# Mutating a nanobody against an antibiotic biosynthesis monooxygenase

The site on this antibiotic biosynthesis monooxygenase from Pseudomonadota poses a mixed chemical problem. Its helices and strands present aliphatic and aromatic side chains alongside arginines and a glutamate, so a binder must fit a surface that is oily in places and charged in others.

Target sequence: MISRRTLIGWLALAPLLASAEENQQQAPKSDTAEQMYGLIGQLVAAPGKRDELASILINGIAGMPGCLSYIVSNDLQDDNALWVTEVWQSKAQHGASLSLDSVRQAIAKGRPLIAGFGQRVETLPLGGQGV

Starting nanobody (VHH): QVQLQESGGGLVQAGGSLRLSCAASGSISGIDAMGWYRQAPGKQRELVAHSAYGGYTKYADSVKGRFTISRDNAKNTVYLQMNSLKPEDTAVYYCNAKELIGSAYWKPYWGQGTQVTVSS

Computed backbone of the complex, before any changes:
């Protein structure tokens, strides 16, 4: 169970960043051990490969223990870009998912179709419809 | 943990050439993309060249036709051949590698940088 807290207005945890196109943020550590863990990231597919890459991810990564939401979306401004949003019961369960054969196989199939990487953000999900 | 080691920087006359190398070591099995960024004094770090695992490349407009990125996947090494160098290419050049962690997250690694100085 995730405790509700008022979190507004206090955090400036922007570590040093390498470039304007590569932002790196770390979520603040929580006082509770059972916090949800979120990820939002952008993949840039090679020209003409976005649909194939999306299909590989959607079909290959389903059914991960501890995953509360996994959504792959087309970017509406960049025809080559996809966004992946994930919500997990815990960061540890996300880490454990990386050892799943289905996840490794999907990443291996998708990897040759990736031309680049966009922004990425770790988040602390506070709840919401569907989670 | 991934370590990146650059080499090949130095002082060169305008119009000359240099070749940069960057070798990755450590836990390198997940390294997907490698490339080069540069930072001149007082400016933001900018992409120079990028090489994805599948062979796709991208270059900054300012270096197209003059610079060539190449990659030896067996050695986990990326090269930047820099021809027709100009004084405005003077910068610290940083090797970058990106490790894909799952499908939504990637982790960057940076070298310590190598100075390139192009005299007029």
């Amino acid at each position: 169970m995730i405790s509700r807290r008022t979190l507004i207005g206090w955090l400036a945890l922007a570590p040093l960043l390498a470039s304007a196109e590569e932002n790196q943020q770390q979520a603040p550590k929580s006082d509770t051990a059972e916090q949800m863990y979120g990820l939002i990231g952008q993949l840039v597919a090679a020209p003409g490969k976005r649909d194939e890459l999306a299909s590989i991810l959607i079909n290959g990564i389903a059914g991960m223990p501890g995953c509360l939401s996994y959504i792959v979306s087309n970017d509406l401004q960049d025809d080559n870009a996809l966004w992946v949003t994930e919500v997990w019961q815990s960061k540890a369960q996300h880490g454990a998912s990386l050892s799943l054969d289905s996840v490794r196989q999907a990443i291996a199939k998708g990897r040759p179709l990736i031309a680049g990487f966009g922004q990425r953000v770790e988040t602390l999900p506070l709840g919401g419809q569907g989670v | 943990q991934v370590q990146l080691q650059e080499s090949g920087g130095g002082l060169v006359q305008a119009g000359g050439s240099l070749r940069l190398s960057c070798a990755a070591s450590g836990s390198i099995s997940g390294i997907d993309a490698m490339g080069w960024y540069r930072q001149a004094p007082g400016k933001q770090r900018e992409l120079v060249a990028h090489s994805a695992y599948g062979g796709y490349t991208k270059y900054a407009d300012s270096v197209k036709g003059r610079f060539t990125i190449s990659r030896d996947n067996a050695k986990n090494t990326v090269y930047l051949q820099m021809n027709s160098l100009k004084p405005e290419d003077t910068a610290v050049y940083y090797c970058n590698a990106k490790e894909l962690i799952g499908s939504a997250y990637w982790k960057p690694y940076w070298g310590q940088g190598t100075q390139v100085t192009v005299s007029s």

All structures and changes in binding described here are computed predictions, not measurements. Residues are numbered sequentially along each chain, without an antibody numbering scheme. Each design is compared with the best one so far, called the working design.

## Lys98Ile/Ser103Pro

In the binder's CDR3, Lys98 rests against target Phe117, and Ser103 hydrogen-bonds to target Tyr70 and Glu86. In this binder, Lys98Ile/Ser103Pro is predicted to boost binding, and it becomes the working design.

Ile98 keeps the Phe117 contact, while Pro103 trades the hydrogen bonds for packing against target Ile61, Tyr70 and Ile107. Binder Trp106 gains target Gly41 and Leu43 but loses a hydrogen bond to the Gly118 backbone. Better nonpolar packing may explain the gain, though neither mutation is tested alone.

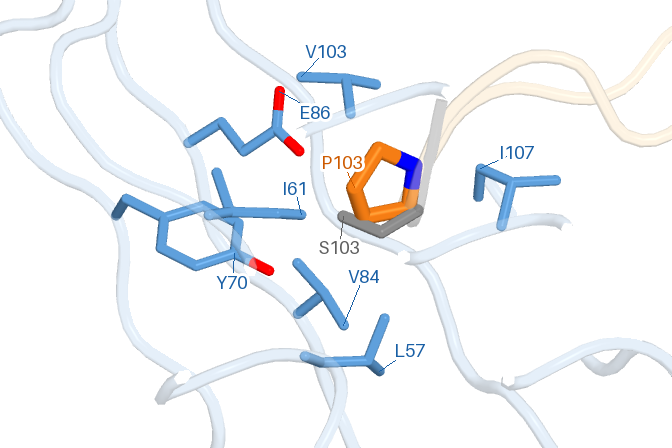
Ser103Pro, with the old side chain in gray, the new one in orange, and target residues including Ile61, Tyr70, Glu86 and Ile107 in blue. Here and below, any dashes link polar atoms that lie close in one sampled model; the description keeps to bonds found in a majority of the models.

## Pro108Asp

Binder Pro108, in CDR3, has no lasting contact with the target. When Pro108Asp is introduced, predicted binding is essentially unchanged, and the working design stays as it is.

Aspartate finds no partner either, which probably explains the indifference. Binder His50 loses its hydrogen bond to the target Ala115 backbone at no apparent cost.

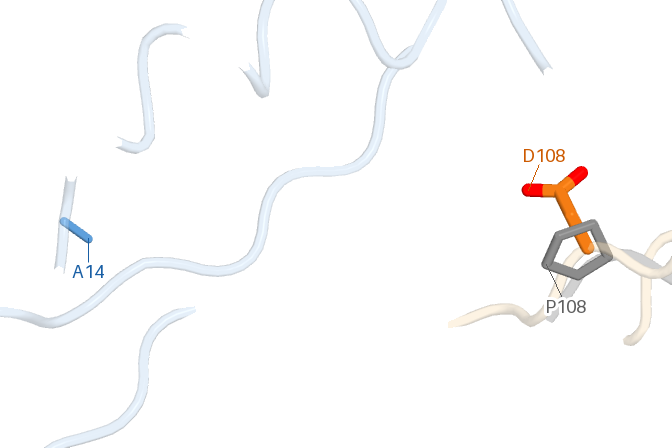
Pro108Asp, shown with target Ala14.

## Pro103Tyr/Trp106Asn

Binder Pro103 sits against target Ile61, Tyr70 and Ile107, while Trp106, also in CDR3, spans target strand residues Gly41, Gln42, Leu43, Phe117 and Arg120. For Pro103Tyr/Trp106Asn, predicted affinity is far lower than the working design's, and the pair is dropped.

Tyr103 finds new partners, including target Leu43, Leu57 and Ile114. Asn106 retains only Phe117 and a backbone hydrogen bond to Arg120. Losing the broad indole is a plausible cause, but replacing the compact proline may also contribute.

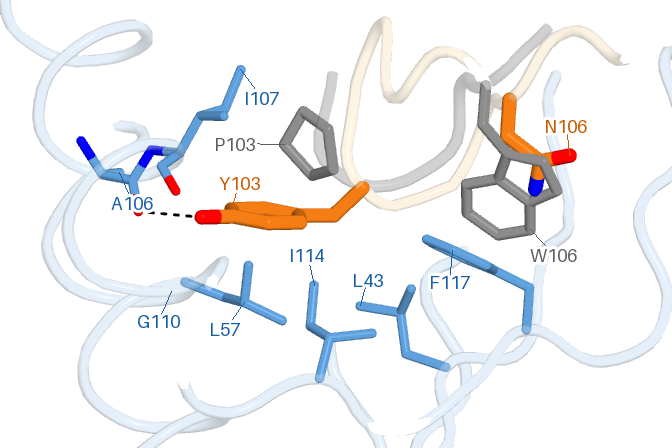
Pro103Tyr/Trp106Asn among target residues including Leu43, Leu57, Ile107 and Phe117.

## Tyr56Ile

In the binder's CDR2, Tyr56 lies over target Ala46 and Ala115. The Tyr56Ile variant is predicted to bind no differently from the working design and is not kept.

Isoleucine covers the same alanines, suggesting that their methyl groups do not need an aromatic partner.

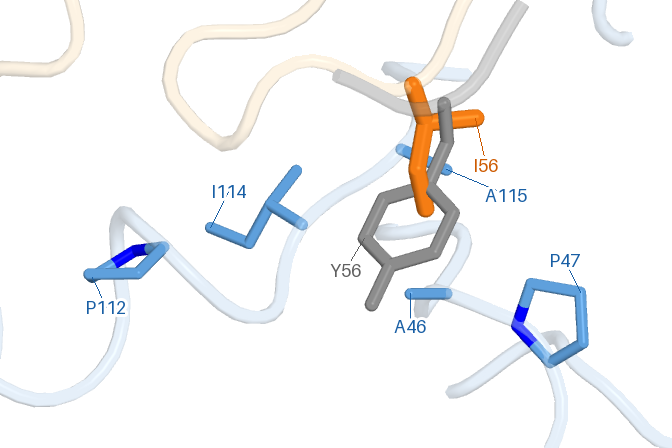
Tyr56Ile beside target Ala46, Pro112 and Ala115.

## Asp32Ser/Ala52Pro/Tyr105Arg

Binder Asp32, in CDR1, forms a salt bridge with target Arg111. Ala52 in CDR2 touches target Ala115, and Tyr105 in CDR3 meets target Leu39, His94 and Arg120. Carrying Asp32Ser/Ala52Pro/Tyr105Arg, the binder forms a weaker modelled interaction than the working design, so the set is discarded.

Pro52 still touches Ala115, but Ser32 cannot form the salt bridge, and Arg105 brings a positive charge close to target Arg120. Binder Trp106 also loses its backbone hydrogen bond to that arginine. Lost attraction and added repulsion are both likely costs, though their shares are unknown.

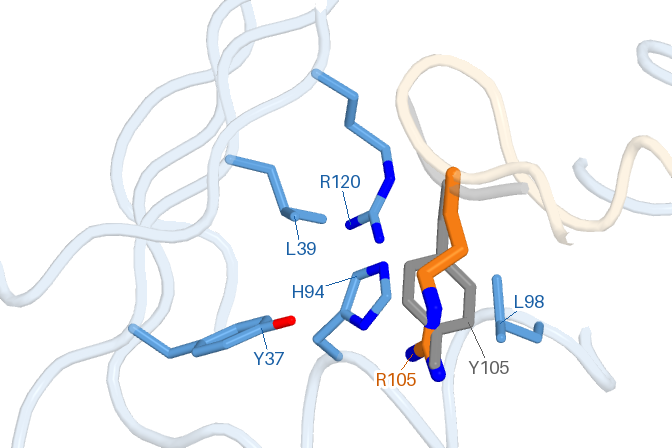
Tyr105Arg near target Leu39, His94 and Arg120.

## Gly30Val

Binder Gly30, in CDR1, only grazes target Arg111. After Gly30Val, the binder is expected to gain affinity over the working design, and the mutation is carried forward.

Val30 now leans against Arg111. Arginine has a hydrocarbon stretch below its charged tip, and valine plausibly offers it a packing surface that glycine lacks.

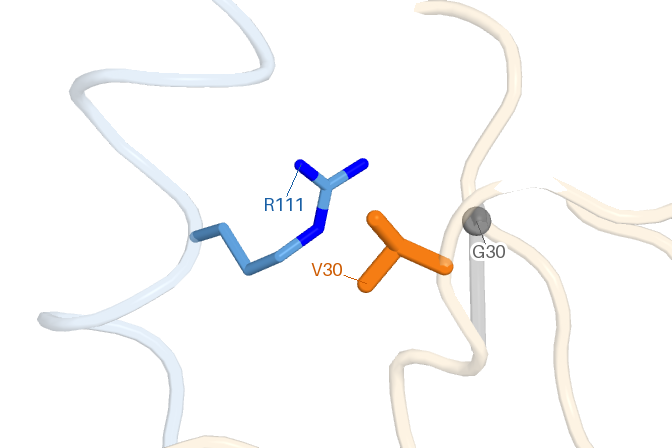
Gly30Val next to target Arg111.

## His50Asp/Leu100Ile

Binder His50, in CDR2, touches target Trp10 and hydrogen-bonds to the Ala115 backbone. Leu100, in CDR3, contacts target Ile107 and Phe117. In this binder, His50Asp/Leu100Ile sharply reduces predicted binding and is rejected.

The variant cannot be placed reliably on the target, so contacts offer no explanation. A carboxylate near nonpolar surface could be at fault, as could the altered branching at binder position 100.

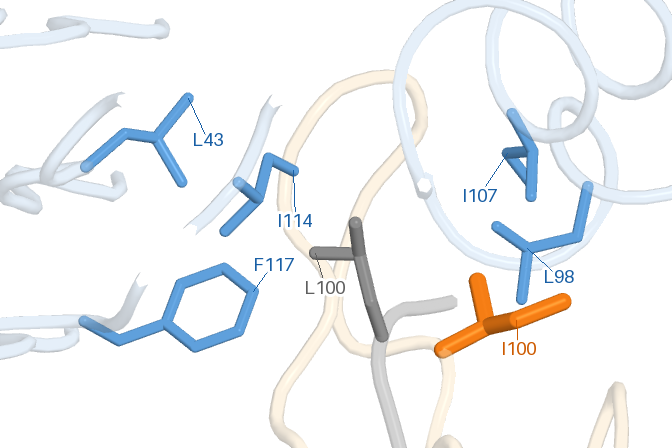
Leu100Ile with target Leu43, Ile107 and Phe117.

## Ala33Glu

Binder Ala33, in CDR1, nestles against target Trp10 and Phe117. When Ala33Glu is introduced into the working design, computed binding is greatly weakened, and alanine stays.

No trustworthy bound arrangement emerges. A reasonable inference is that glutamate would have to shed water beside these aromatic rings without a compensating charge.

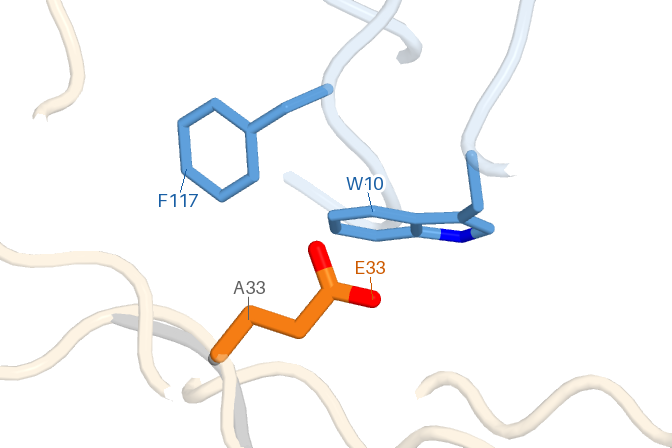
Ala33Glu laid onto the earlier design's pose, with target Trp10 and Phe117.

## Val30Tyr/Ile101Leu/Trp106Phe

Binder Val30 contacts target Arg111, Ile101 in CDR3 contacts target Leu98, and binder Trp106 lies across the target's strands. For Val30Tyr/Ile101Leu/Trp106Phe, predicted affinity is much lower, and the working design stands.

The binder shifts on the target. Tyr30 now meets target Gly95 and Leu98, and Leu101 makes only marginal contact. Phe106 touches target Ile107 and Phe117 but lacks tryptophan's other partners. Replacing tryptophan again accompanies a large loss, although the bulky Tyr30 could also drive the shift.

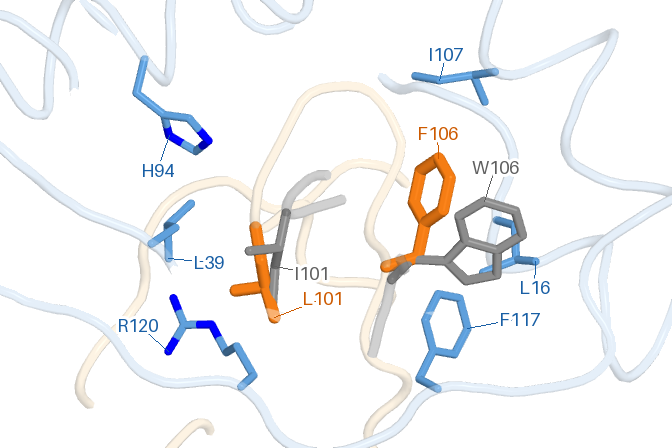
Trp106Phe and Ile101Leu, with the old binder laid onto the new pose, near target His94, Ile107, Phe117 and Arg120.

## Leu100Phe

Binder Leu100 bridges target Ile107, on a helix, and Phe117, on a strand. The Leu100Phe variant is modelled as binding about as well as the working design and is not adopted.

The ring also reaches target Leu43 and Ile114, and binder Ala104 gains a backbone hydrogen bond to target Glu86. There appears to be room for a larger side chain, but the contacts do not explain why it brings no benefit.

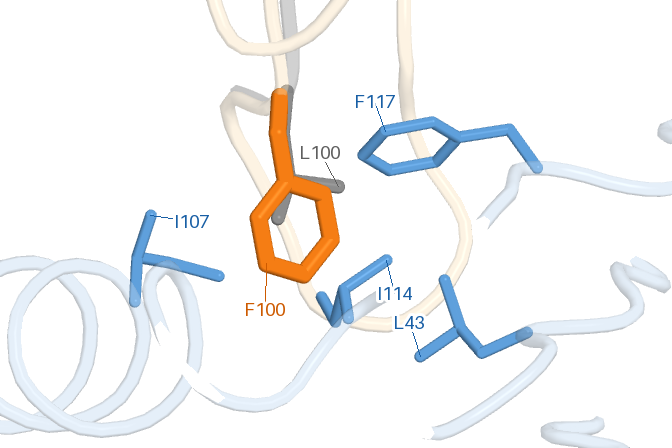
Leu100Phe among target Leu43, Ile107, Ile114 and Phe117.

## Tyr56Trp

Binder Tyr56 still covers target Ala46 and Ala115. Carrying Tyr56Trp, the binder forms an interaction predicted to match that of the working design, so tyrosine remains.

Tryptophan keeps both alanines and adds target Pro112. Covering the alanines may already supply most of what this position can offer.

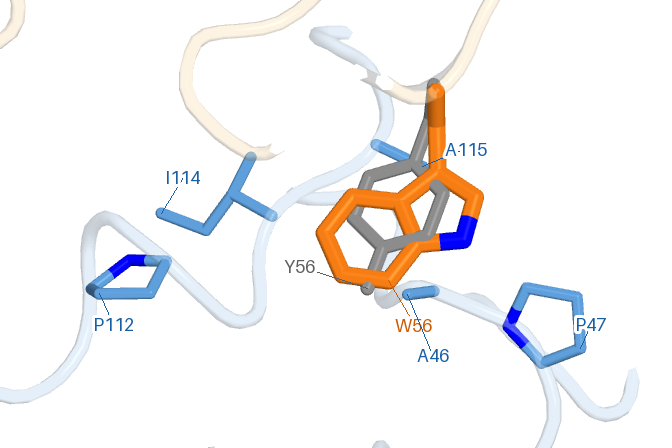
Tyr56Trp with target Ala46, Pro112 and Ala115.

## Asp32Ser/Tyr53Gly/Lys58His

Binder Asp32 pairs with target Arg111. In CDR2, Tyr53 rests on target Arg111 and Pro112, while Lys58 has no regular partner. After Asp32Ser/Tyr53Gly/Lys58His, the binder is expected to lose affinity relative to the working design, and the set is dropped.

Ser32 replaces the salt bridge with a hydrogen bond, Gly53 scarcely reaches the target, and His58 remains unengaged. A looser hold on Arg111 is the likely cost, despite a new backbone hydrogen bond to it from binder Leu100. Both designs containing Asp32Ser fare worse, but neither isolates it.

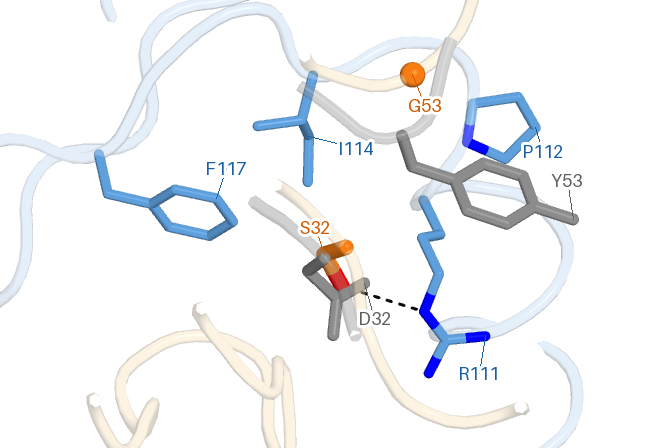
Asp32Ser and Tyr53Gly around target Arg111, Pro112 and Phe117.

## Ala33Leu/Ile101Leu/Pro108Thr

Binder Ala33 touches target Trp10 and Phe117, binder Ile101 touches target Leu98, and binder Pro108 has no stable contact. In this binder, Ala33Leu/Ile101Leu/Pro108Thr boosts predicted binding, and all three mutations join the working design.

Leu33 contacts Phe117 but not Trp10, Leu101 only brushes target Leu98, Val103 and Ile107, and Thr108 has no steady partner. These contacts do not readily explain the gain. Leu33 may cover Phe117 more fully without glutamate's charge, but it is not tested alone.

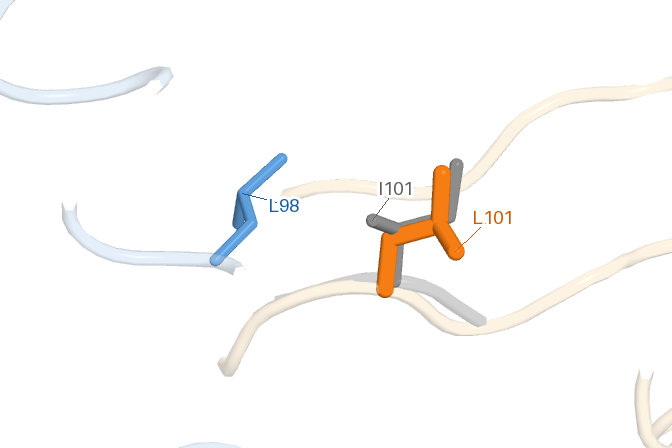
Ile101Leu beside target Leu98.

## Tyr56Met

Binder Tyr56 now hydrogen-bonds to the backbone of target Pro112 as well as covering Ala46 and Ala115. When Tyr56Met is introduced, computed binding is essentially unchanged, and the working design is retained.

Methionine keeps the alanine contacts and gives up the hydrogen bond, suggesting that this bond adds little.

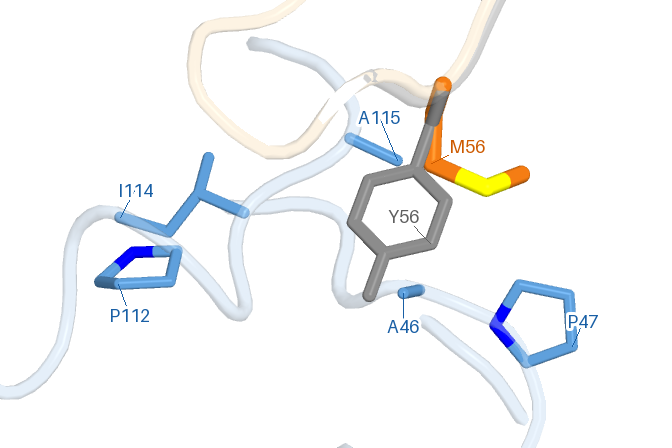
Tyr56Met near target Ala46, Pro112 and Ala115.

## Ile98Val/Leu100Val/Gly102Ile

In CDR3, Ile98 and Leu100 both contact target Phe117, with Leu100 also reaching target Ile107. Binder Gly102 skims target Leu98, Val103 and Ile107. For Ile98Val/Leu100Val/Gly102Ile, predicted affinity is far below the working design's, and the set is rejected.

The valines keep the same partners, while Ile102 presses against target Met64, Glu86, Trp88, Leu98 and Val103. Binder Pro103 gains contacts, but Trp106 loses target Gln42 and its backbone hydrogen bond to target Arg120. Bulk in place of glycine may distort the loop, and the shorter valines may pack less snugly.

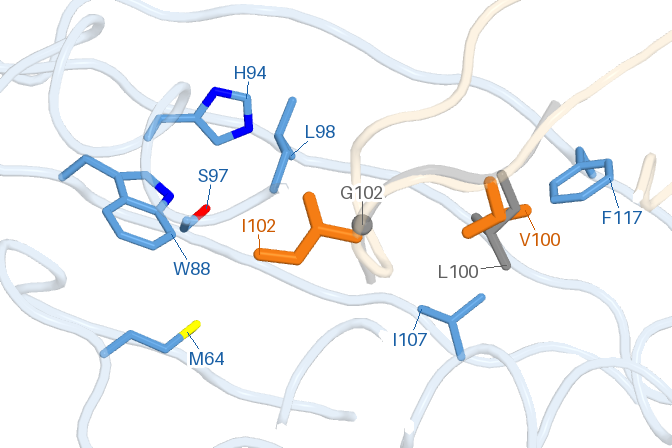
Gly102Ile and Leu100Val with target Met64, Trp88, Leu98, Ile107 and Phe117.

## Leu101Ile

Binder Leu101 makes glancing contact with target Leu98, Val103 and Ile107, and this mutation restores the starting residue. The Leu101Ile variant is predicted to bind no differently from the working design, so leucine stays.

Isoleucine regains its packing against Leu98 to no evident advantage. The earlier gain from Ala33Leu/Ile101Leu/Pro108Thr therefore probably comes from Ala33Leu, Pro108Thr or both.

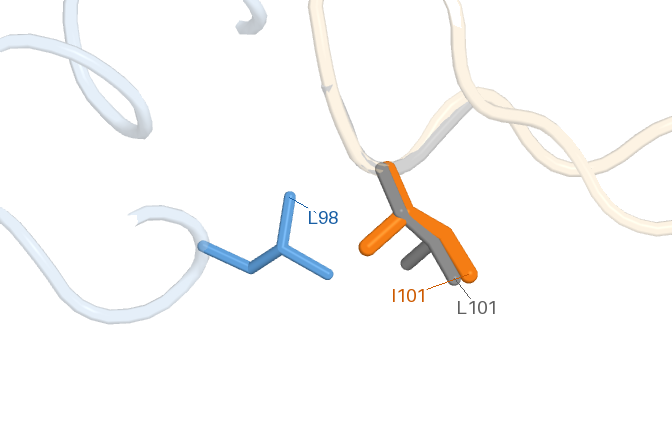
Leu101Ile beside target Leu98.

## Gly30Val/Ala33Leu/Lys98Ile/Ile101Leu/Ser103Pro/Pro108Thr

The best design overall carries these six mutations. It is predicted to bind far better than the starting nanobody, and its interface is modelled with confidence.

Final sequence: QVQLQESGGGLVQAGGSLRLSCAASGSISVIDLMGWYRQAPGKQRELVAHSAYGGYTKYADSVKGRFTISRDNAKNTVYLQMNSLKPEDTAVYYCNAIELLGPAYWKTYWGQGTQVTVSS

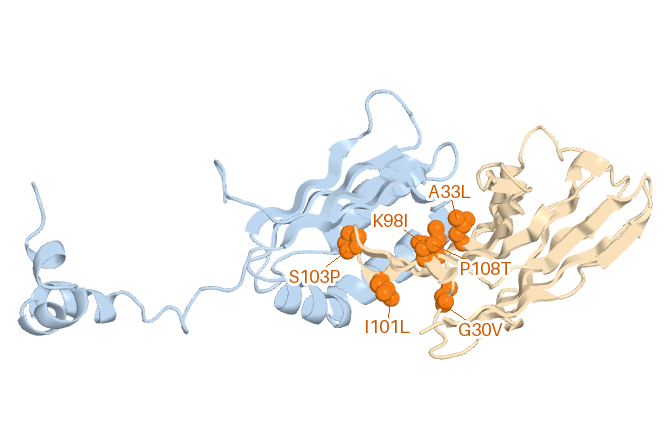
The whole final complex, with the target in pale blue, the binder in pale orange, and side chains that differ from the start as orange spheres.

## What this target wants from a binder

The predictions favor nonpolar side chains around target Phe117, supplied by binder Leu33, Ile98 and Leu100. In CDR3 they also favor compact Pro103 against target Ile61 and Tyr70, uncharged Tyr105 beside target Arg120, and broad Trp106 across the strands. Target Arg111 appears best served by a salt bridge from binder Asp32 together with packing from Val30 and Tyr53.

Binder position 56 accepts varied hydrophobic residues, 100 tolerates phenylalanine, and 101 takes leucine or isoleucine, so extra contacts alone do not ensure a predicted gain.

The clearest thing to avoid is glutamate at binder position 33. With less certainty, because the mutations come in groups, the predictions also disfavor shrinking Trp106, stripping the contacts around target Arg111, placing arginine at 105, adding bulk at 102 or 103, and combining His50Asp with Leu100Ile.